# Side-chain replacements in a nanobody designed against an IS200/IS605 family transposase

The target was an IS200/IS605 family transposase from Bacteroidota.

Target sequence, possibly a single domain: MANTYTQLYFHVVFTVKYRQNLIRKDWEDELYKYITGIVSSQNQKMMIINGIPNHIHMLIGTKPNCNLSDLVRDIKANSSKWINSKKLVNTRFEWQSGFGAFTVGHSQVKRVVNYIKNQEKHHQRKSFKEEYIEFLKTNAVDYDEKYVFDRRQGN

Starting nanobody (VHH), numbered sequentially like the target: EVQLVESGGGVVQPGGSLRLSCAASGFTISKNLMYWYRQAAGIERELIAAITSDGHIVYVDSVKGRFTISRDNSENTMYLQMNSLRAEDTGLYYCARFYEFVWVSDDDRHGLNSWGQGTLVTVSS

The predicted pose of the binder on its target:
């Protein structure tokens, strides 16, 4: 069969509850390794993970029968538990309910990897919301701006 | 308004073939990740095939070599050619579109998709 592959690719994003800047540089790499371990334990492939203090971006290669919502729920539940058990923040750490996802074709993987790799540069002059909306517009992705982020989280 | 309408289901003998169609309106099939799912009685929907906007095709192992996904961009229609049908292929077949960058609940296992109504395939002797 022409153009048959074994994986799909998804760019996944989720944020700290209330978009608090709780993820610090001194432990973010341990968090990313922990999350990568969860993804691998579910037999999926972490292509890249990066973030800033209030959100995480991932590009994940998934098997066709992977339920992305189940995977994200597992990532959030175990990583928030890990953060709190290690007392890495002064308050209770929680992720925002929900997540965003973007399908990524094989030809776009390198572009998305580079976007995720350079997250700090993208946010130097713009808020997370502004940068993410600009990314959606640049990639011609249809979206409902009203529902991109939880209204209770300061949208 | 996004709509997906499946057709082409029916009753067929084991070893037979069927061609399913998924006609789309309100969006362009070639710009979207599209799926075929099936649902046997008493079981959750299972993915069987996907085609990406750039033509990247994925099948689950149980249908590889028997099923072929394709699309006709001029008619905004996706197809599933099913050959060498087996009794275990019986079920309701859905096409689906992946919603990009929709903020969805972690608990909604299928909330990232728009769904058609389904077309019934029965494989029996």
């Amino acid at each position: 069969m022409a153009n048959t592959y074994t994986q799909l690719y998804f760019h996944v994003v989720f944020t700290v509850k209330y978009r608090q800047n709780l993820i610090r540089k001194d432990w973010e790499d341990e968090l990313y390794k922990y999350i990568t371990g969860i993804v691998s334990s579910q037999n999926q492939k972490m292509m890249i993970i990066n973030g800033i203090p209030n959100h995480i971006h991932m590009l994940i290669g998934t098997k066709p029968n992977c339920n992305l919502s189940d995977l994200v729920r597992d990532i959030k539940a175990n990583s928030s538990k890990w953060i709190n058990s290690k007392k890495l923040v002064n308050t209770r750490f929680e992720w925002q309910s929900g997540f965003g996802a973007f399908t990524v074709g094989h030809s776009q993987v390198k572009r998305v990897v580079n976007y995720i790799k350079n997250q700090e540069k993208h946010h130097q002059r713009k808020s997370f919301k502004e940068e993410y909306i600009e990314f959606l517009k640049t990639n011609a992705v249809d979206y409902d701006e009203k529902y991109v982020f939880d209204r209770r989280q300061g949208n | 308004e996004v709509q997906l309408v499946e057709s082409g289901g029916g009753v067929v003998q084991p070893g037979g073939s069927l061609r399913l169609s998924c006609a789309a309106s309100g969006f362009t099939i070639s710009k979207n990740l599209m799926y075929w799912y099936r649902q046997a009685a008493g079981i959750e929907r299972e993915l069987i095939a996907a085609i990406t906007s750039d033509g990247h095709i994925v099948y689950v192992d149980s249908v590889k070599g028997r099923f072929t996904i394709s699309r006709d961009n001029s008619e905004n229609t996706m197809y599933l050619q099913m050959n060498s049908l087996r009794a275990e292929d019986t079920g309701l077949y859905y096409c689906a579109r992946f919603y990009e960058f929709v903020w969805v609940s972690d608990d909604d296992r299928h909330g990232l998709n728009s769904w058609g109504q389904g077309t019934l395939v029965t494989v029996s002797s």

All structures and effects on binding described here were computed, and none was measured experimentally.

## The CDR3 loop and the CDR2 strand

The binder was altered by Phe101Leu in CDR3, and its predicted grip on the target stayed about as it was. Phe101 had rested against target Phe102, Tyr132, Leu136 and Val141 and formed a main-chain hydrogen bond with target Ala101. Leucine gave up the packing but kept the bond, which suggested that the backbone pairing mattered more here than the aromatic ring. The starting design remained the running best.

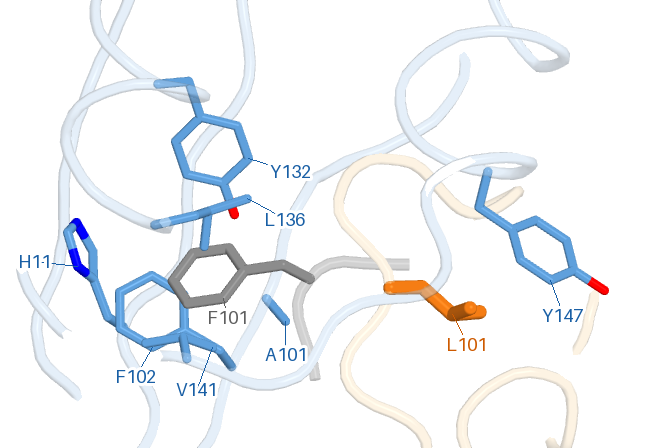
Phe101Leu, with the old side chain in gray, the new one in orange, and target residues including Ala101, Phe102, Tyr132 and Leu136 in blue. In every panel, a dashed line is a polar contact in that particular model; a bond that most other predictions lack is treated as absent in the text.

Predicted binding after Asp106Ser, also in CDR3, was about the same. The aspartate had formed a salt bridge with target Lys76 and hydrogen bonds with target Arg73 and Gly98, whereas the small, neutral serine only grazed Arg73. Binder Asp108 and Arg109 also lost contacts with target Ser69 and Asp70, respectively. These largely polar interactions seemed to add little net benefit, perhaps because water competes for them. The replacement was not kept.

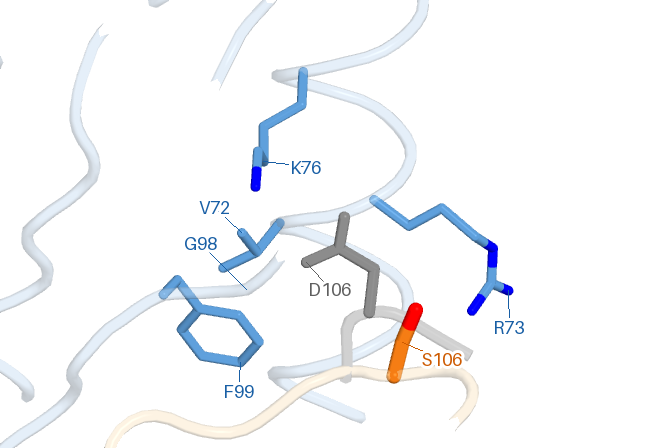
Asp106Ser beside target Arg73, Lys76 and Gly98.

The next design carried His56Gly in CDR2 and was computed to be stabilizing for binding. Histidine had packed against target Tyr5, while glycine made only glancing contact with target Asn3, Tyr5 and His106. New packing at this position therefore did not explain the gain. Removing the side chain may have relieved crowding or let the binder's backbone settle against the target's N-terminal segment. This design became the running best.

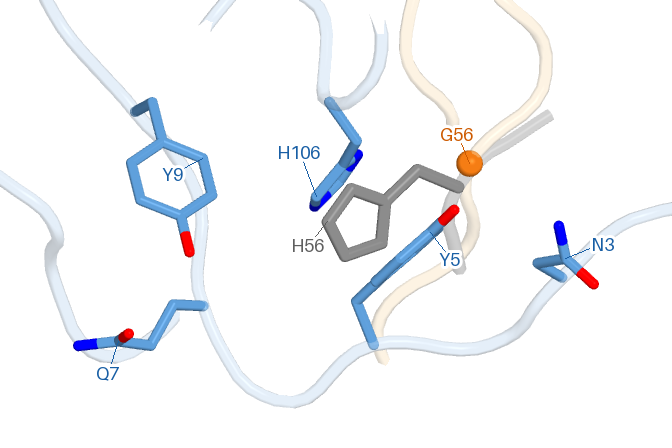
His56Gly with target Asn3, Tyr5 and His106.

Under Asp108Tyr in CDR3, modelled affinity for the target held steady. The backbone of Asp108 had hydrogen-bonded to target Ser69, and the tyrosine instead lay against target Phe99. Binder Phe101 also gained contact with that ring but left target Tyr143, while binder Val104 lost its packing on the ring and binder Asp106 its bond to target Arg73. Gains and losses appeared to cancel, and Asp108 was retained.

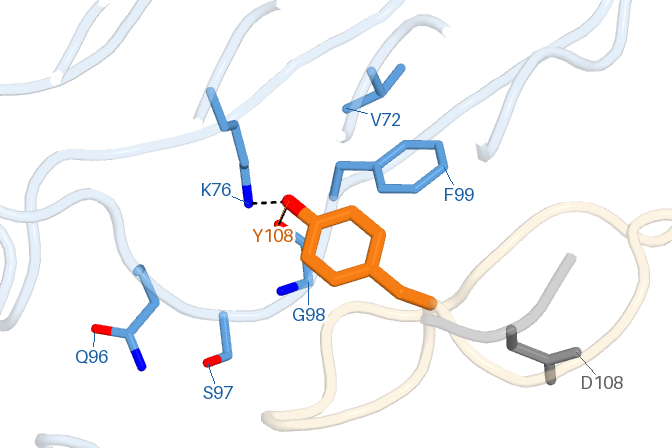
Asp108Tyr near target Val72, Lys76 and Phe99.

Altering CDR2 by Tyr59His left the binder's expected grip essentially unchanged. In the running best, Tyr59 only brushed target Thr4 and Pro64, and histidine had no stable contact with the target. The hydrogen bond between binder Asp106 and target Arg73 was again lost. A residue so peripheral probably had little to give up, and the replacement was set aside.

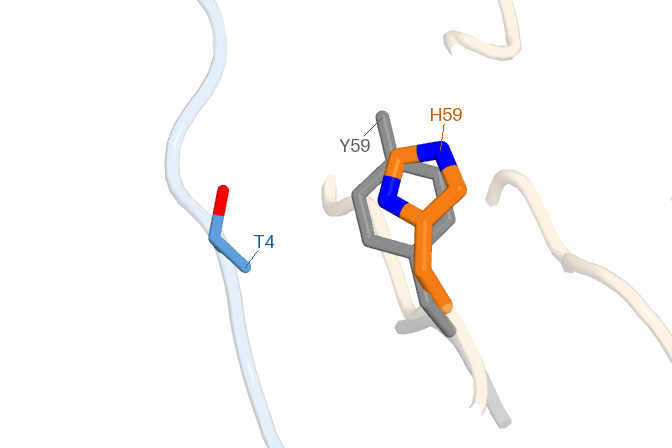
Tyr59His next to target Thr4.

Binding after Thr52Phe in CDR2 was predicted to be far weaker. Threonine had sat just within reach of target Leu8 and His106, and with phenylalanine the binder could not be placed on the target with confidence. There were thus no new contacts to interpret. One plausible reading was that the small residue occupied a confined space that could not take an aromatic ring. Thr52 stayed.

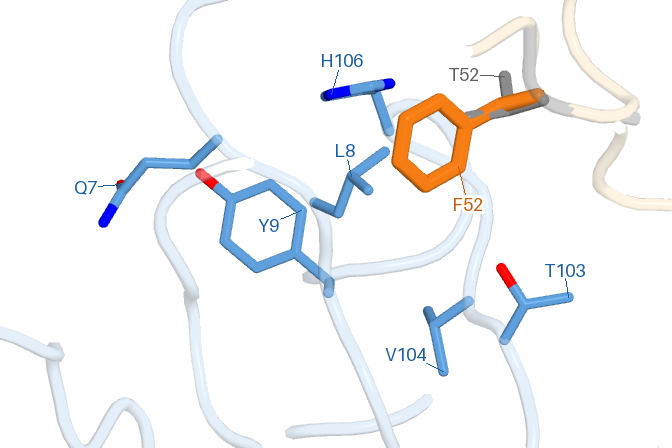
Thr52Phe laid onto the earlier design's pose, with target Leu8, Tyr9, Val104 and His106.

## The flanks and base of CDR3

The variant bearing Glu100Ile in CDR3 was computed to be neutral for binding. Glutamate had leaned on target Thr103, whereas isoleucine met target Val141 and Asp142. The branched hydrocarbon found a nonpolar partner in the valine, but apparently this only traded one modest contact for another. The His56Gly design remained the running best.

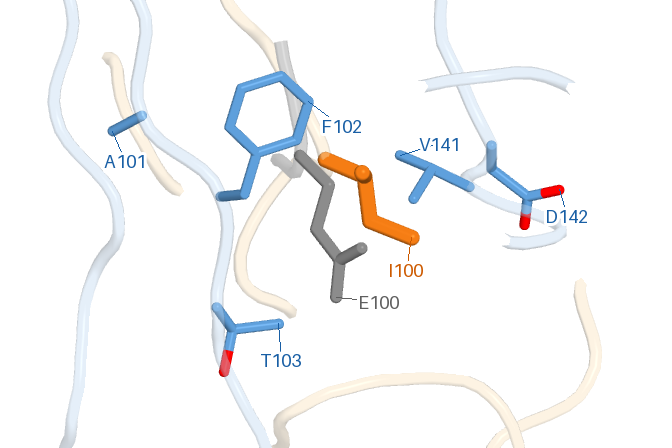
Glu100Ile with target Thr103, Val141 and Asp142.

Under Arg109Tyr, farther along CDR3, predicted affinity stayed level. Arginine had formed a salt bridge with target Asp70 and, through its backbone, a hydrogen bond with target Asn67. Tyrosine lost both and merely skimmed target Ser69. Binder Trp103 meanwhile switched its hydrogen bond from the backbone of target Ser97 to that of Val148. As at binder position 106, a charge pair with this target helix seemed dispensable. The replacement was not carried forward.

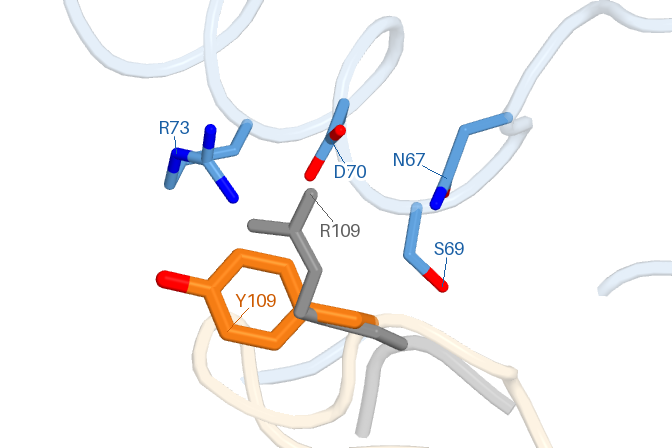
Arg109Tyr beside target Asn67, Ser69, Asp70 and Arg73.

The binder was next altered by Phe98Pro at the base of CDR3, which loosened its predicted grip. Phenylalanine had covered a largely nonpolar patch of target Phe10, Leu68, Ala101, Phe102 and Thr103. Proline held no lasting contact there. Binder Leu112 also came away from target Leu68 and Phe99, and binder Phe101 from target Tyr143. Proline was probably too short to reach the patch, and its constrained backbone may have distorted the loop. The design was dropped.

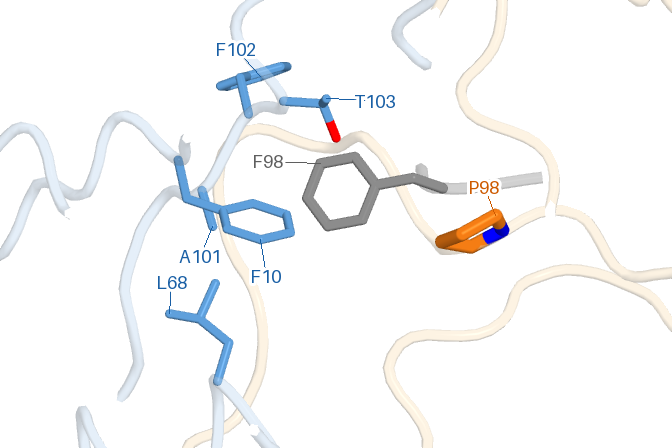
Phe98Pro with target Phe10, Leu68, Ala101, Phe102 and Thr103.

Predicted binding after Phe98Met, at the same position, was stronger. Methionine kept the packing against target Phe10, Ala101 and Thr103, though not Leu68 or Phe102. Nearby, binder Val102 gained a main-chain hydrogen bond with target Ala101, and binder Phe101 reached target Gly100. Binder Glu100, Phe101 and Trp103 lost packing with target Thr103, Tyr143 and Phe14, respectively. Unlike proline, the long, flexible side chain still covered the patch, and it may have let CDR3 pair better with the target strand than the rigid phenyl ring had. Phe98Met joined His56Gly in the running best.

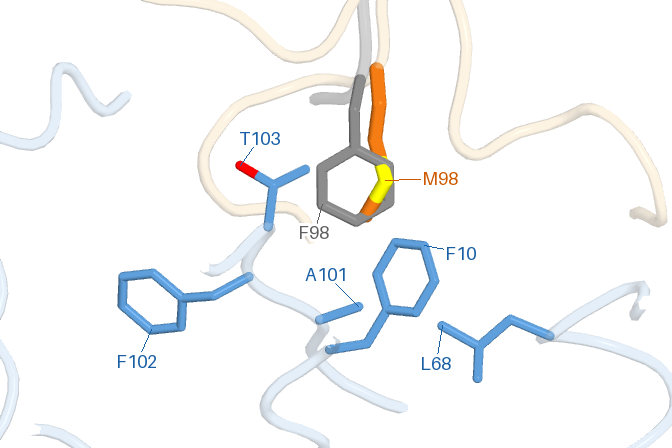
Phe98Met with target Phe10, Leu68, Ala101, Phe102 and Thr103.

## CDR2, CDR1 and the adjoining part of CDR3

A design with Tyr59Val in CDR2 was neutral for modelled binding. Tyr59 now rested on target Thr4, and the shorter valine made no persistent contact. Together with the histidine result, this suggested that the contact at this edge of the interface contributed little. Tyr59 was retained.

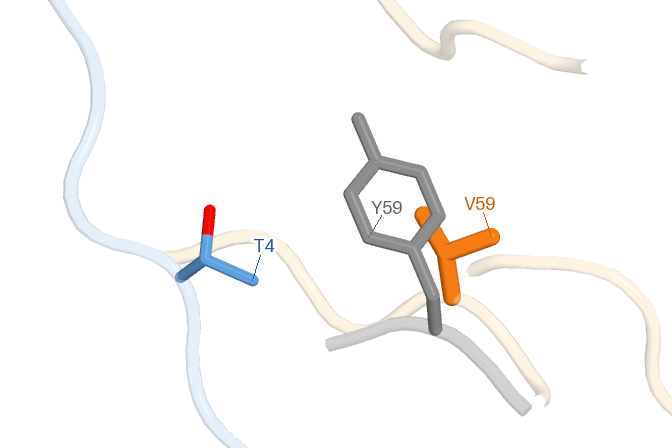
Tyr59Val next to target Thr4.

Under Asp54Leu in CDR2, predicted affinity went down sharply. Aspartate had sat against target Gly105 and hydrogen-bonded to the backbone of target His106 and Ser107, as well as to the Ser107 side chain. The leucine variant yielded no reliable model of the complex. A carboxylate suits the exposed backbone amides at the start of a helix, and leucine, though similar in size, presumably left them without a partner. The running best was unchanged.

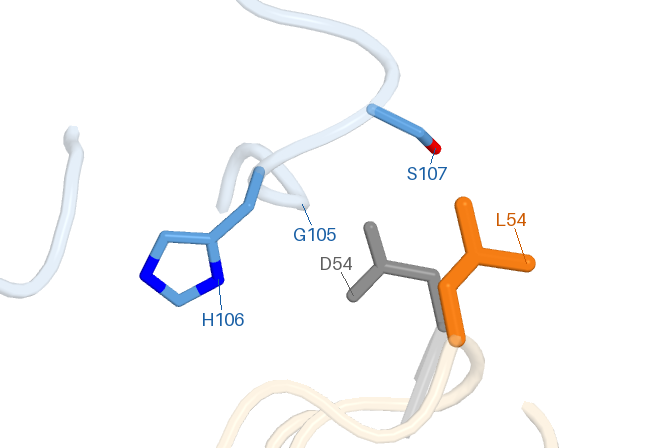
Asp54Leu laid onto the earlier design's pose, with target Gly105, His106 and Ser107.

The binder was altered by Leu33Tyr in CDR1, and its computed grip on the target was thereby tightened. Leucine had touched target Phe10 and Thr103. Tyrosine preserved both contacts, extended the packing to target Leu8 and Val104, and hydrogen-bonded to the backbone of target Tyr9 and Val104. It appeared to suit this site in two ways, with the ring covering nonpolar surface and the hydroxyl reaching polar main-chain groups. The running best became Leu33Tyr + His56Gly + Phe98Met.

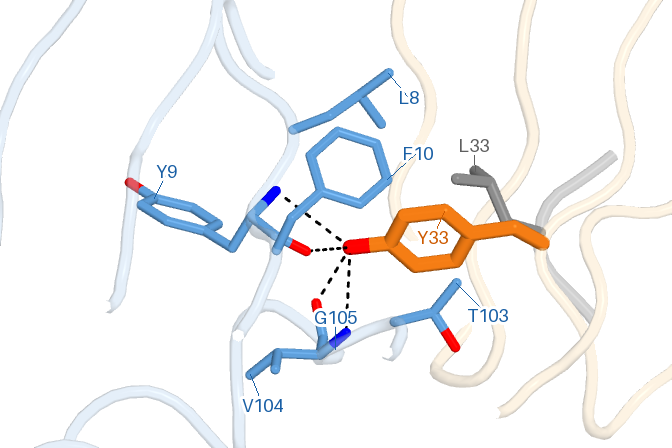
Leu33Tyr among target Leu8, Tyr9, Phe10, Thr103 and Val104.

Binding after Tyr99Lys in CDR3 was expected to be much weaker. Tyrosine had made only slight contact with target Thr103 and Arg151. Lysine made none that lasted, and the binder shifted on the target. Binder Tyr33 and Ala50 lost their packing with target Phe10 and Leu8, respectively, and binder Ile57 lost its main-chain bond to target Asn3. New contacts of binder Met98 with target Phe102 and binder Trp103 with target Phe149 did not compensate. Such scattered effects suggested that Tyr99 supported the shape of the binding surface. The replacement was rejected.

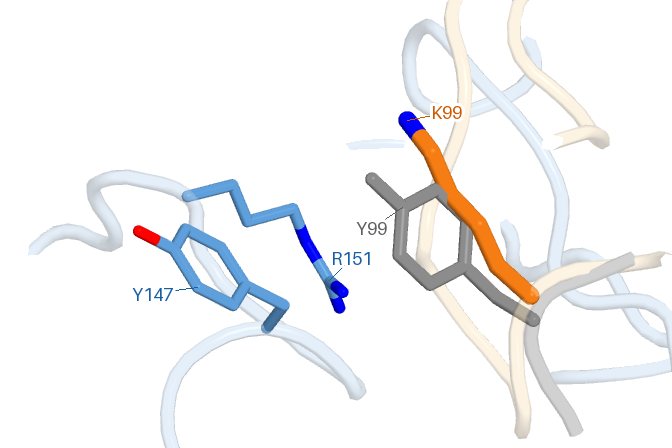
Tyr99Lys near target Tyr147 and Arg151.

The variant with Asp54Lys in CDR2 was computed to be strongly destabilizing for binding. As with leucine, no dependable placement of the binder emerged. Lysine is long and positively charged, and it cannot accept hydrogen bonds from target His106 and Ser107 as aspartate can. That two such different side chains fared alike pointed to loss of the carboxylate as the likely common cause. Asp54 was kept.

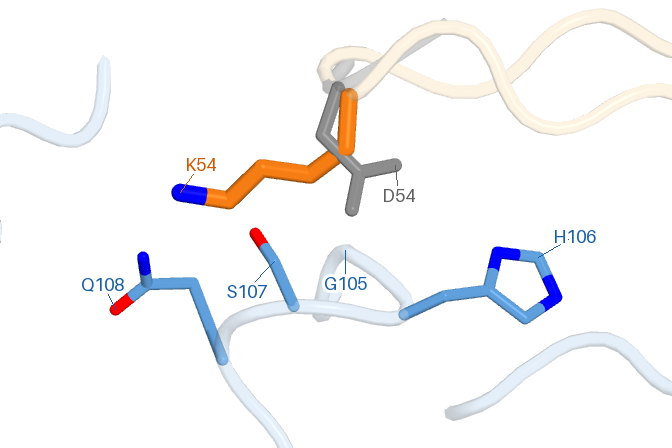
Asp54Lys laid onto the earlier design's pose, with target Gly105, His106, Ser107 and Gln108.

Under Tyr99Ile in CDR3, modelled affinity fell steeply. In place of the tyrosine's faint contacts with target Thr103 and Arg151, isoleucine just reached target Ala101. Binder Phe101 exchanged target Gly100 for Leu136, and binder Asp106 lost its packing on target Gly98. These small changes did not account for so large a drop. Since neither a charged nor an aliphatic residue could stand in, the tyrosine itself may have been needed to organize the loop, and it was retained.

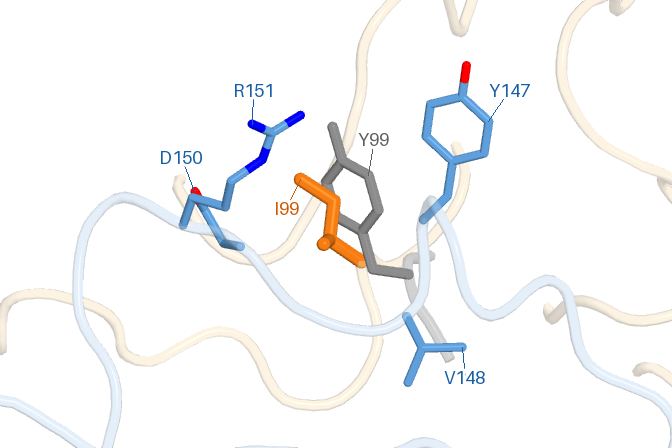
Tyr99Ile near target Tyr147, Val148, Asp150 and Arg151.

Altering the binder by Ile57Leu in CDR2 kept its predicted grip much as it was. Leucine lost the isoleucine's contact with target Ala2 but preserved the main-chain hydrogen bonds with target Asn3 and Tyr5. The position seemed to act chiefly through its backbone, which either isomer could supply. The replacement was not adopted.

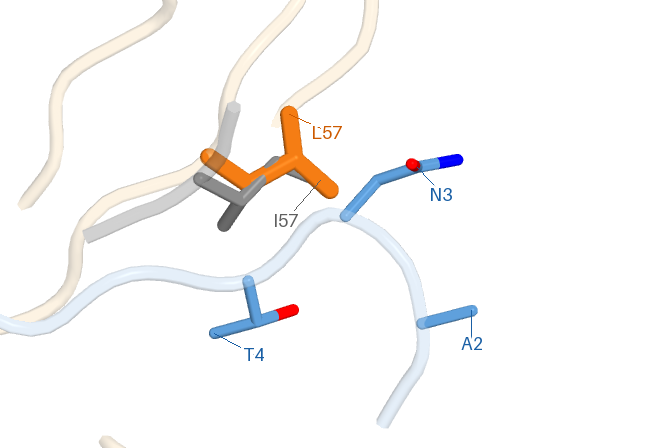
Ile57Leu beside target Ala2, Asn3 and Thr4.

## The interface as a whole

The best design overall was Leu33Tyr + His56Gly + Phe98Met. It was predicted to bind far better than the starting nanobody, although its interface was modelled with only moderate confidence.

Final sequence: EVQLVESGGGVVQPGGSLRLSCAASGFTISKNYMYWYRQAAGIERELIAAITSDGGIVYVDSVKGRFTISRDNSENTMYLQMNSLRAEDTGLYYCARMYEFVWVSDDDRHGLNSWGQGTLVTVSS

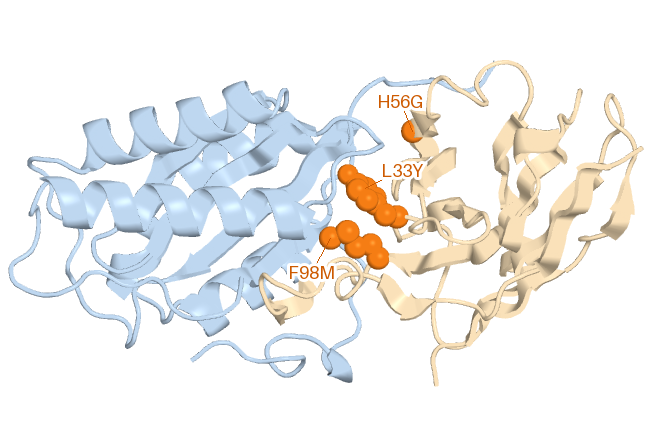
The whole final complex, with the target in pale blue, the binder in pale orange, and side chains that differ from the start as orange spheres.

The predictions favored a binder that covered the target surface around Leu8, Phe10 and Thr103 while hydrogen-bonding to the nearby backbone. On the binder, this meant tyrosine at position 33 for both packing and polar contacts, a flexible hydrophobic methionine at 98, and aspartate at 54 facing target His106 and Ser107. Small residues were preferred at binder positions 52 and 56, and tyrosine at 99 despite its sparse contacts. Main-chain pairing joined binder Ile57 to the target's N-terminal segment, and binder Glu100, Val102 and Val104 to the target strand from Phe99 to Thr103.

The predictions disfavored a bulky ring at binder position 52, a nonpolar or positive residue at 54, proline at 98, and lysine or isoleucine at 99. The single replacements tried at binder positions 57, 59, 100, 101, 106, 108 and 109 were tolerated but brought no clear gain, even though two of them removed a salt bridge and might have been expected to cost something.